The target is the co-chaperonin GroES.

Target sequence: MAIRFEPLHNMVLIQPQEKQDMSKGGIIIPDAAQEKSQEGLIVAVGPGRLDKDGKREVMSIKVGDKVLFPKFGGVELKSGGIEYIIMPESQIMAKIVG

Starting antibody Fv, with its heavy chain (HC) and light chain (LC) each numbered sequentially: VH: EVQLQQSGAELVKPGASVKLSCKASGYTFKNYVFYWVKQRPGQGPEWIGEIYLNDGETKFNEKFKSKATLTVDKSSSTAYIQLSSLTSEDSAVYYCSSEGWNLKNSQLENYWGQGTTLTVSS VL: DVVMTQTPKFLLVSAGDRVTITCKASQSVGSFLAWYQQKPGQSPKLLIYYASNRHTGVPDRFTGSGYGTDFTFTISAVQAEDLAVYFCQQNSPYPVTFGGGTKLEIK

None of these binders has been made or assayed, so every structure and every effect on binding is a prediction.

## Step 1: HC 30, HC 50 and LC 32

The mutations HC K30→H, HC E50→W and LC F32→V are together predicted to diminish binding greatly. HC K30 and HC E50 form salt bridges with target E18 and R4, and neither replacement keeps a lasting contact. In CDR-L1, LC F32 rests against target I3, E6 and A44, whereas the smaller valine only grazes E6. Charge pairing and packing are lost at once, so either could be responsible. The starting design remains the running best.

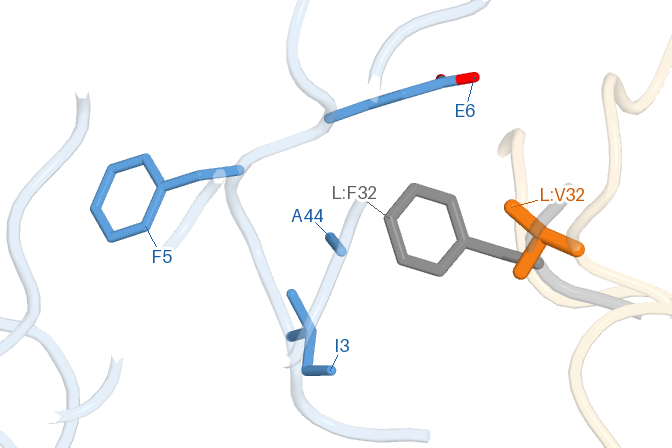
LC F32→V near target I3, F5, E6 and A44, with the old side chain gray, the new one orange and the target's residues blue. Dashes in these pictures mark polar contacts in a single prediction; a bond that most other predictions lack is treated as absent in the text.

## Step 2: HC 103 and HC 104

With HC L103→M and HC K104→Y in CDR-H3, the design is about as likely to bind as before, by the model. The flexible methionine keeps leucine's contacts with target Q15 and L41 and also reaches Q17 and G40. The tyrosine merely brushes target K66, and the salt bridge from HC K30 to target E18 lapses. Touching more residues brings no net gain, and neither mutation is kept.

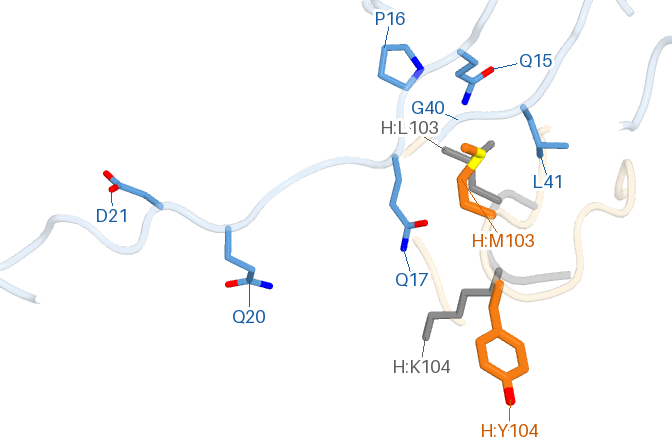
HC L103→M and HC K104→Y with target Q15, P16, Q17, Q20, D21, G40 and L41.

## Step 3: HC 52 and HC 103

Pairing HC Y52→D with HC L103→I is predicted to diminish binding. In CDR-H2, HC Y52 lies against target G80 and I82 and hydrogen-bonds to the backbone of A2, while the short aspartate reaches only G81. Nearby, HC D55 and HC E57 lose their hydrogen bonds to the target backbone. Since the isoleucine preserves the contacts with target Q15 and L41, the missing ring is the likelier cause. The running best stands.

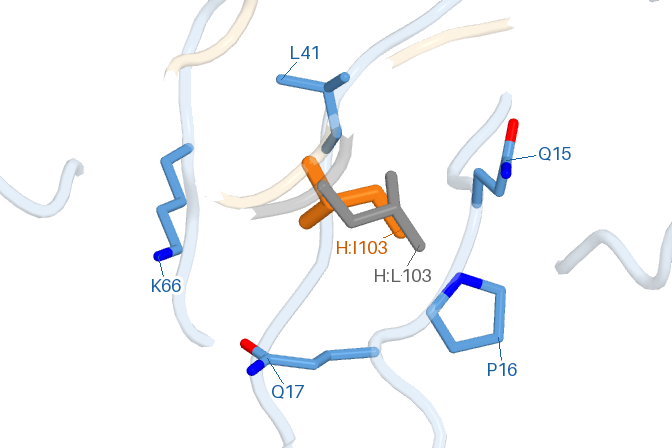
HC L103→I with target Q15, P16, Q17, L41 and K66.

## Step 4: HC 59, HC 106 and HC 108

A design carrying HC K59→E, HC S106→Y and HC L108→D is much less likely to bind, by the model, and is set aside. No reliable placement on the target emerges, so only the old contacts offer clues. Glutamate might be expected to relieve the like-charge approach of HC K59 to target R4. However, HC S106 sits just off target L41, G64 and K66, where a ring may not fit, and the aspartate replaces a leucine near the greasy side chain of target M1.

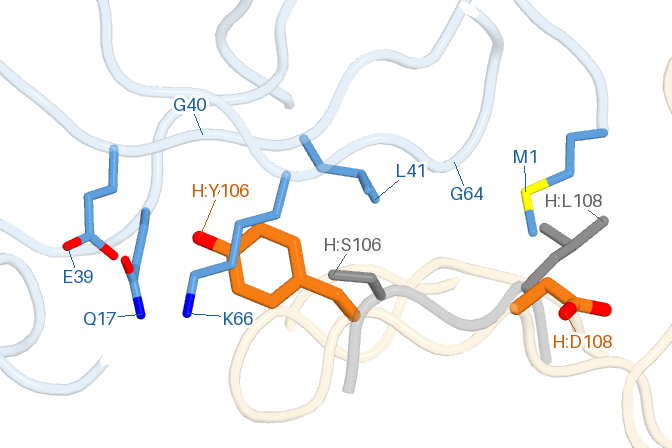
HC S106→Y and HC L108→D with target M1, Q17, E39, G40, L41, G64 and K66.

## Step 5: HC 35 and LC 50

HC Y35→M and LC Y50→R are predicted to diminish binding. HC Y35 in CDR-H1 hydrogen-bonds to the backbone of target M1 and A2, and methionine, with no hydroxyl, loses touch. In CDR-L2, arginine keeps the contact with target A44 but gives up V63 and the hydrogen bond to the V45 backbone. Both exchanges remove an interaction without supplying another, and the running best is unchanged.

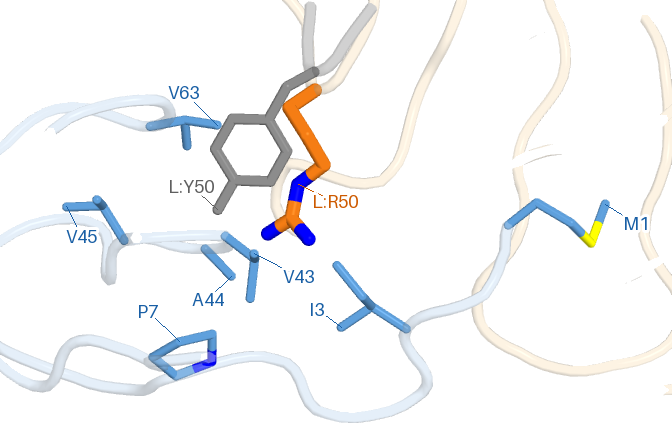
LC Y50→R with target M1, I3, P7, V43, A44, V45 and V63.

## Step 6: HC 52 and LC 31

HC Y52→F combined with LC S31→Y is predicted to boost binding. Phenylalanine forfeits the hydrogen bond to the target A2 backbone but still covers G80 and I82, suggesting that the ring matters more than its hydroxyl. LC S31 has no lasting partner, whereas tyrosine reaches target P47, and aromatic faces pair well with proline rings. Although the HC K30 salt bridge drops out, this pair becomes the running best.

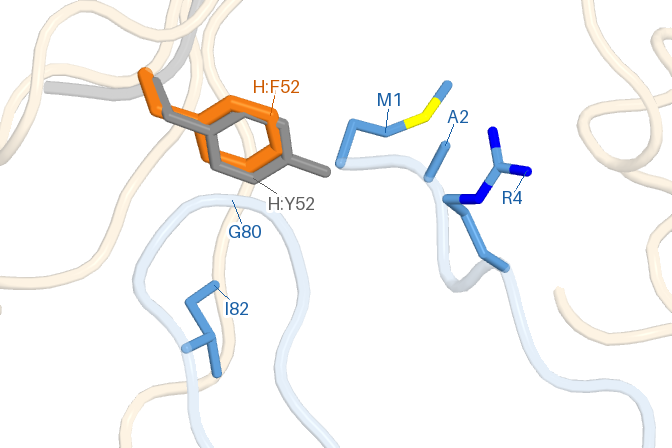
HC Y52→F with target M1, A2, R4, G80 and I82.

## Step 7: HC 33, HC 106 and LC 50

After HC V33→E, HC S106→I and LC Y50→I, binding is much less likely, by the model. The complex is too uncertain for new contacts to be read. Isoleucine cannot supply the hydrogen bond from LC Y50 to the target V45 backbone, and HC 106 again receives a bulkier residue beside target L41. Crowding there would fit step 4, although the new charge at HC 33 could also be at fault. Nothing is carried forward.

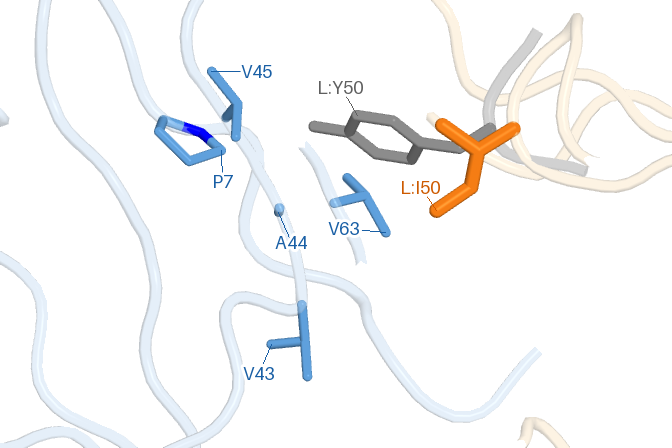
LC Y50→I with target P7, V43, A44, V45 and V63.

## Step 8: HC 35, HC 55 and LC 91

The combination of HC Y35→W, HC D55→E and LC N91→D is predicted to diminish binding. Tryptophan only skims target M1, against which the tyrosine sits closely. The longer glutamate gains a salt bridge to target K78 but lets go of G80 and the hydrogen bond to the G81 backbone. In CDR-L3, the aspartate adds hydrogen bonds with target M1 and R4. These polar gains apparently fail to offset the poorer fit, and the step 6 design remains the running best.

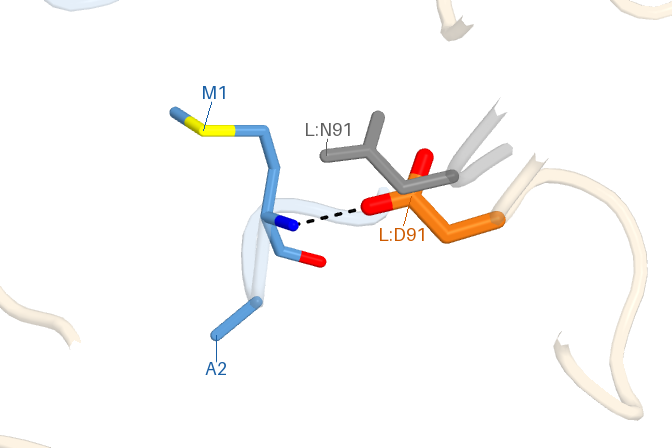
LC N91→D with target M1 and A2.

## Step 9: HC 57 and LC 32

With HC E57→A and LC F32→H, the antibody is less likely to bind, by the model. Alanine is too short to replace HC E57, which touches target G80 and hydrogen-bonds to its backbone. The smaller, more polar histidine trades the firm contact of LC F32 with target E6 for glancing ones with I3, F5 and E6. Either loss could account for the result, and both mutations are dropped.

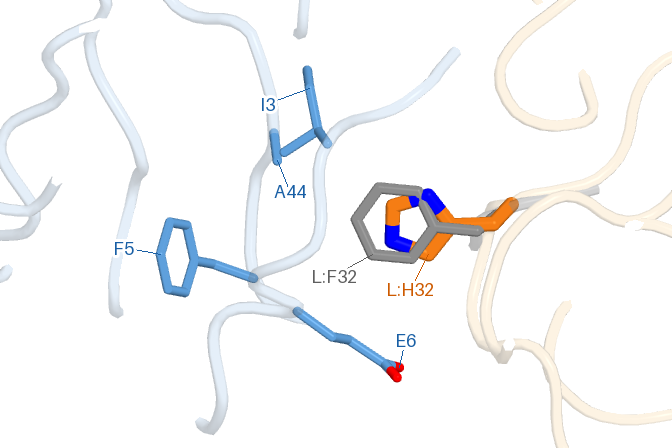
LC F32→H with target I3, F5, E6 and A44.

## Step 10: HC 101, LC 91 and LC 92

HC W101→L, LC N91→D and LC S92→T bring a large predicted fall in binding. The broad indole of HC W101 spans target L41, V43, V63 and G64, while leucine meets only I3 and V43. The aspartate forms a salt bridge with target R4, which the threonine just brushes. The antibody also shifts, separating HC F52 from target I82 and HC L103 from target Q15. The tryptophan may therefore help set the whole binding orientation. The running best holds.

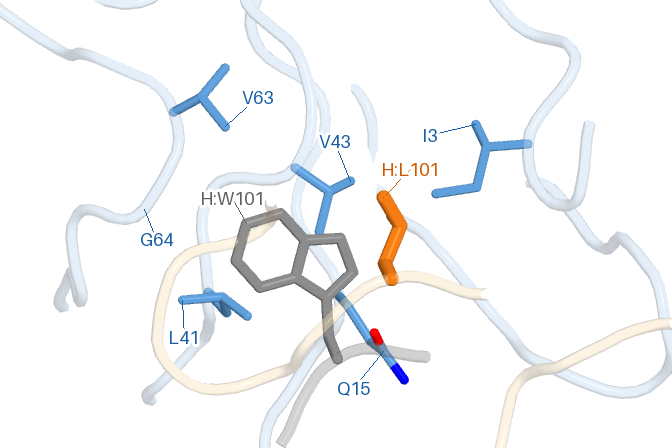
HC W101→L with target I3, Q15, L41, V43, V63 and G64.

## Step 11: HC 106, LC 50 and LC 53

HC S106→A, LC Y50→E and LC N53→Y make the design more likely to bind, by the model. Alanine settles against target L41 and K66, which serine only grazes, consistent with a site suited to a small nonpolar group. The glutamate keeps target V63 but surrenders A44 and the hydrogen bond to V45. Meanwhile LC Y53 leans on target V63 and hydrogen-bonds to its backbone, and LC F32 picks up target A44, so neighbors seem to take over the old tyrosine's work. All three mutations enter the running best.

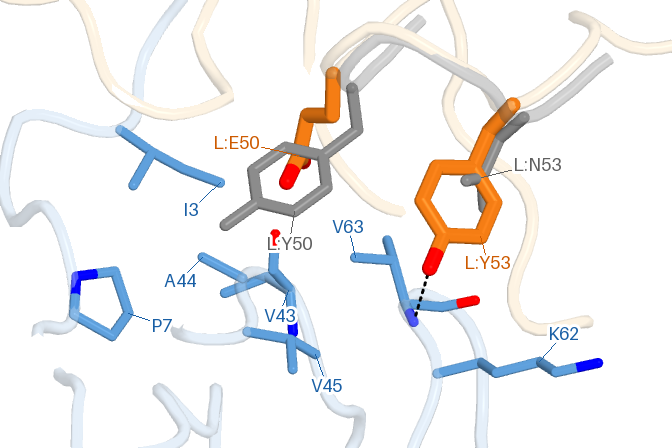
LC Y50→E and LC N53→Y with target I3, P7, V43, A44, V45, K62 and V63.

## Step 12: HC 103 and LC 30

Introducing HC L103→M and LC G30→L is predicted to diminish binding sharply. The antibody no longer takes up a dependable position. Methionine at HC 103, beside target Q15 and L41, is tolerated in step 2, though in a different background. Suspicion thus falls on LC 30, where leucine may crowd target E6 or disturb a loop shape that relies on glycine. The pair is discarded.

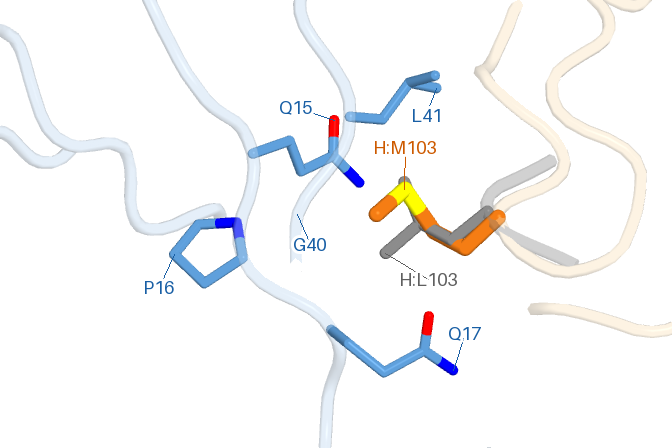
HC L103→M with target Q15, P16, Q17, G40 and L41.

## Step 13: HC 52 and LC 50

The reversions HC F52→Y and LC E50→Y leave the design less likely to bind, by the model. HC Y52 keeps target G80 and I82 but loses the phenylalanine's contact with A2, without recovering its original hydrogen bond. LC Y50 regains target A44 and the bond to the V45 backbone, while LC F32 loses A44, so the rings may compete for that surface. The step 11 design stays the running best.

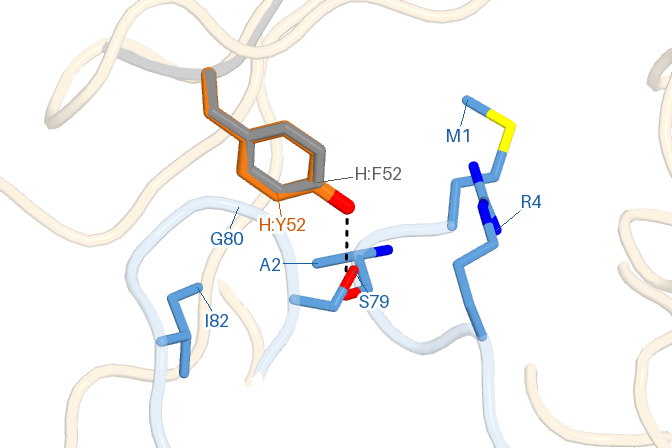
HC F52→Y with target M1, A2, R4, S79, G80 and I82.

## Step 14: HC 52 and HC 57

Two CDR-H2 mutations, HC F52→P and HC E57→T, are predicted to diminish binding. Proline retains target G80 but not A2 or I82, and threonine fails to reproduce the glutamate's hydrogen bond to the G80 backbone. HC N31, HC V33 and HC D55 also lose contacts. As in steps 3 and 9, shorter residues seem to leave this target loop poorly held, and neither is adopted.

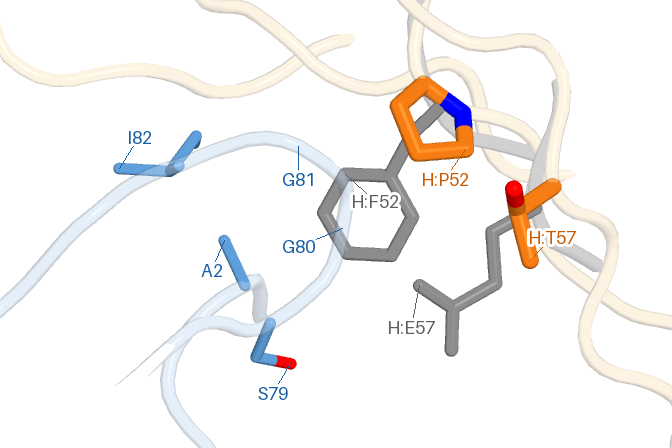
HC F52→P and HC E57→T with target A2, S79, G80, G81 and I82.

## Step 15: HC 53 and LC 92

HC L53→Y and LC S92→N are predicted to boost binding. Serine hardly reaches target E6, whereas the longer asparagine hydrogen-bonds to it, an amide being a natural partner for a carboxylate. HC 53 has no persistent contact before or after. However, the adjacent HC N54 now hydrogen-bonds to the target G81 backbone, and HC K30 recovers its salt bridge with target E18, so the tyrosine may act indirectly. Both mutations join the running best.

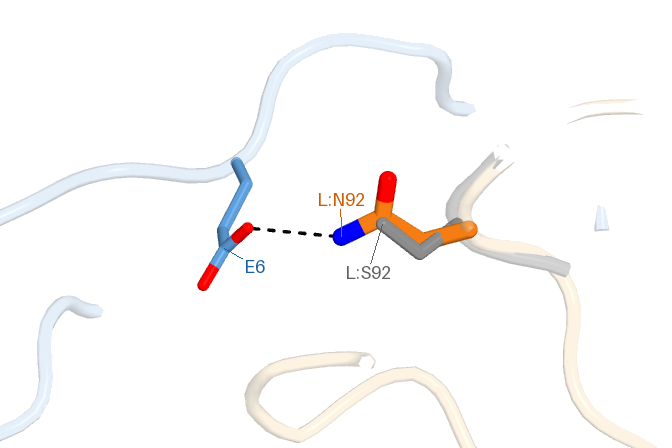
LC S92→N with target E6.

## Step 16: HC 50 and LC 31

A variant with HC E50→D and LC Y31→W is less likely to bind, by the model. Tryptophan keeps target P47 and adds a hydrogen bond to the V45 backbone. The shorter aspartate loses the glutamate's slight contact with target R4, and hydrogen bonds from HC Y35 to target M1 and from LC Y94 to target R4 disappear. Loosening around the target's N-terminus plausibly outweighs the gain. The running best is retained.

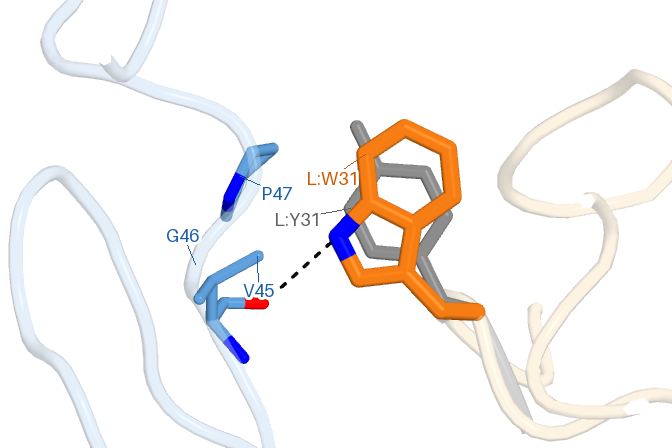
LC Y31→W with target V45, G46 and P47.

## Step 17: LC 49 and LC 94

Binding is far less likely, by the model, with LC Y49→K and LC Y94→D. The framework mutation at LC 49 removes only a faint contact with target V63. LC Y94, however, both lies against target R4 and hydrogen-bonds to it. Despite its complementary charge, aspartate does not engage the arginine and only grazes target A2. HC E57 pairs with target R4 instead, while HC Y35 loses its bond to target M1. Charge seems a poor substitute for the ring, and the pair is not kept.

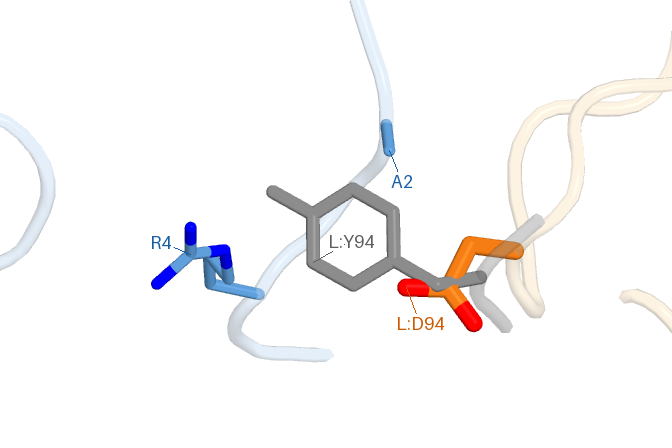
LC Y94→D with target A2 and R4.

## Step 18: LC 32 and LC 50

LC F32→P with LC E50→D is predicted to diminish binding. Phenylalanine covers target I3, F5, E6 and A44, of which proline keeps only I3. The shortened acid at LC 50 is left skimming target V43 and V63, and HC Y35 parts from target M1. New light-chain contacts with target I3 and K62 apparently do not compensate, so the running best does not change.

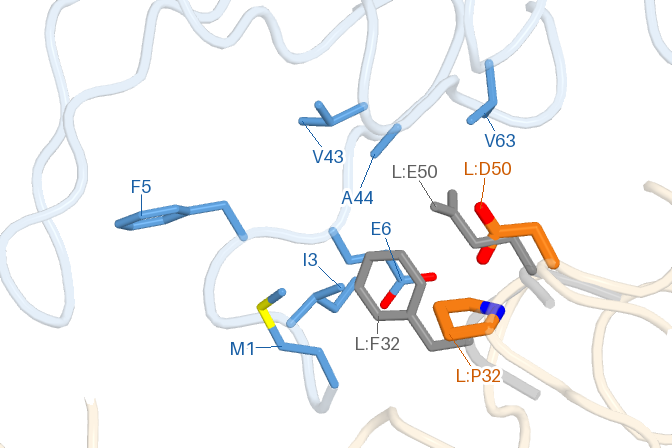
LC F32→P and LC E50→D with target M1, I3, F5, E6, V43, A44 and V63.

## The resulting design

The overall best is the step 15 design, which carries HC Y52→F, HC L53→Y, HC S106→A, LC S31→Y, LC Y50→E, LC N53→Y and LC S92→N. By the model, it is far more likely to bind than the starting antibody, and its interface is predicted with confidence.

Final sequence: VH: EVQLQQSGAELVKPGASVKLSCKASGYTFKNYVFYWVKQRPGQGPEWIGEIFYNDGETKFNEKFKSKATLTVDKSSSTAYIQLSSLTSEDSAVYYCSSEGWNLKNAQLENYWGQGTTLTVSS VL: DVVMTQTPKFLLVSAGDRVTITCKASQSVGYFLAWYQQKPGQSPKLLIYEASYRHTGVPDRFTGSGYGTDFTFTISAVQAEDLAVYFCQQNNPYPVTFGGGTKLEIK

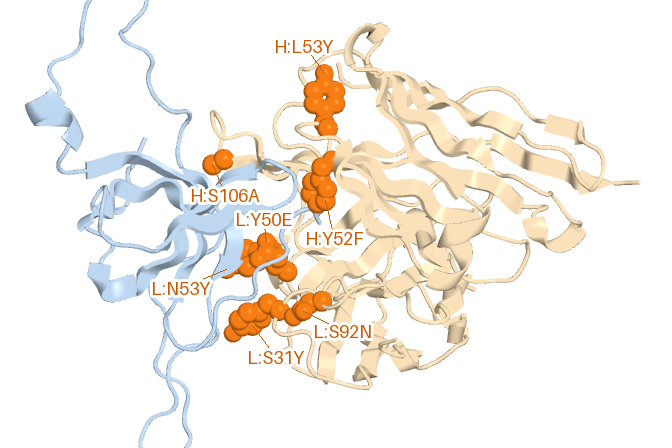
The whole final complex, with the target pale blue, the binder pale orange and the side chains that differ from the start as orange spheres.

## What GroES asks of a binder

Because every step changes several residues, the preferences at single positions are inferences. The predictions favor a close hold on the target's N-terminal stretch. HC Y35, HC E99 and LC N91 hydrogen-bond to the backbone of target M1, LC Y94 holds target R4, LC N92 offers an amide to target E6, and LC F32 lays a full phenyl ring over target I3, F5, E6 and A44.

On the neighboring target surface around L41, V43 and V63, they favor a broad tryptophan at HC 101, a leucine-like chain at HC 103, a small alanine at HC 106, and tyrosine at LC 53 alongside glutamate at LC 50. Target P47 suits an aromatic at LC 31. The target loop from G80 to I82 is best met by phenylalanine at HC 52, with HC N54, HC D55 and HC E57 bonding to its backbone.

The predictions argue against shrinking the rings at HC 52, HC 101, LC 32 and LC 94, replacing HC Y35, adding bulk at HC 106 or LC 30, and shortening the glutamates at HC 50, HC 57 and LC 50. They also discourage trading a close fit for a salt bridge, since new charge pairs with target R4 or K78 do not rescue the designs that gain them.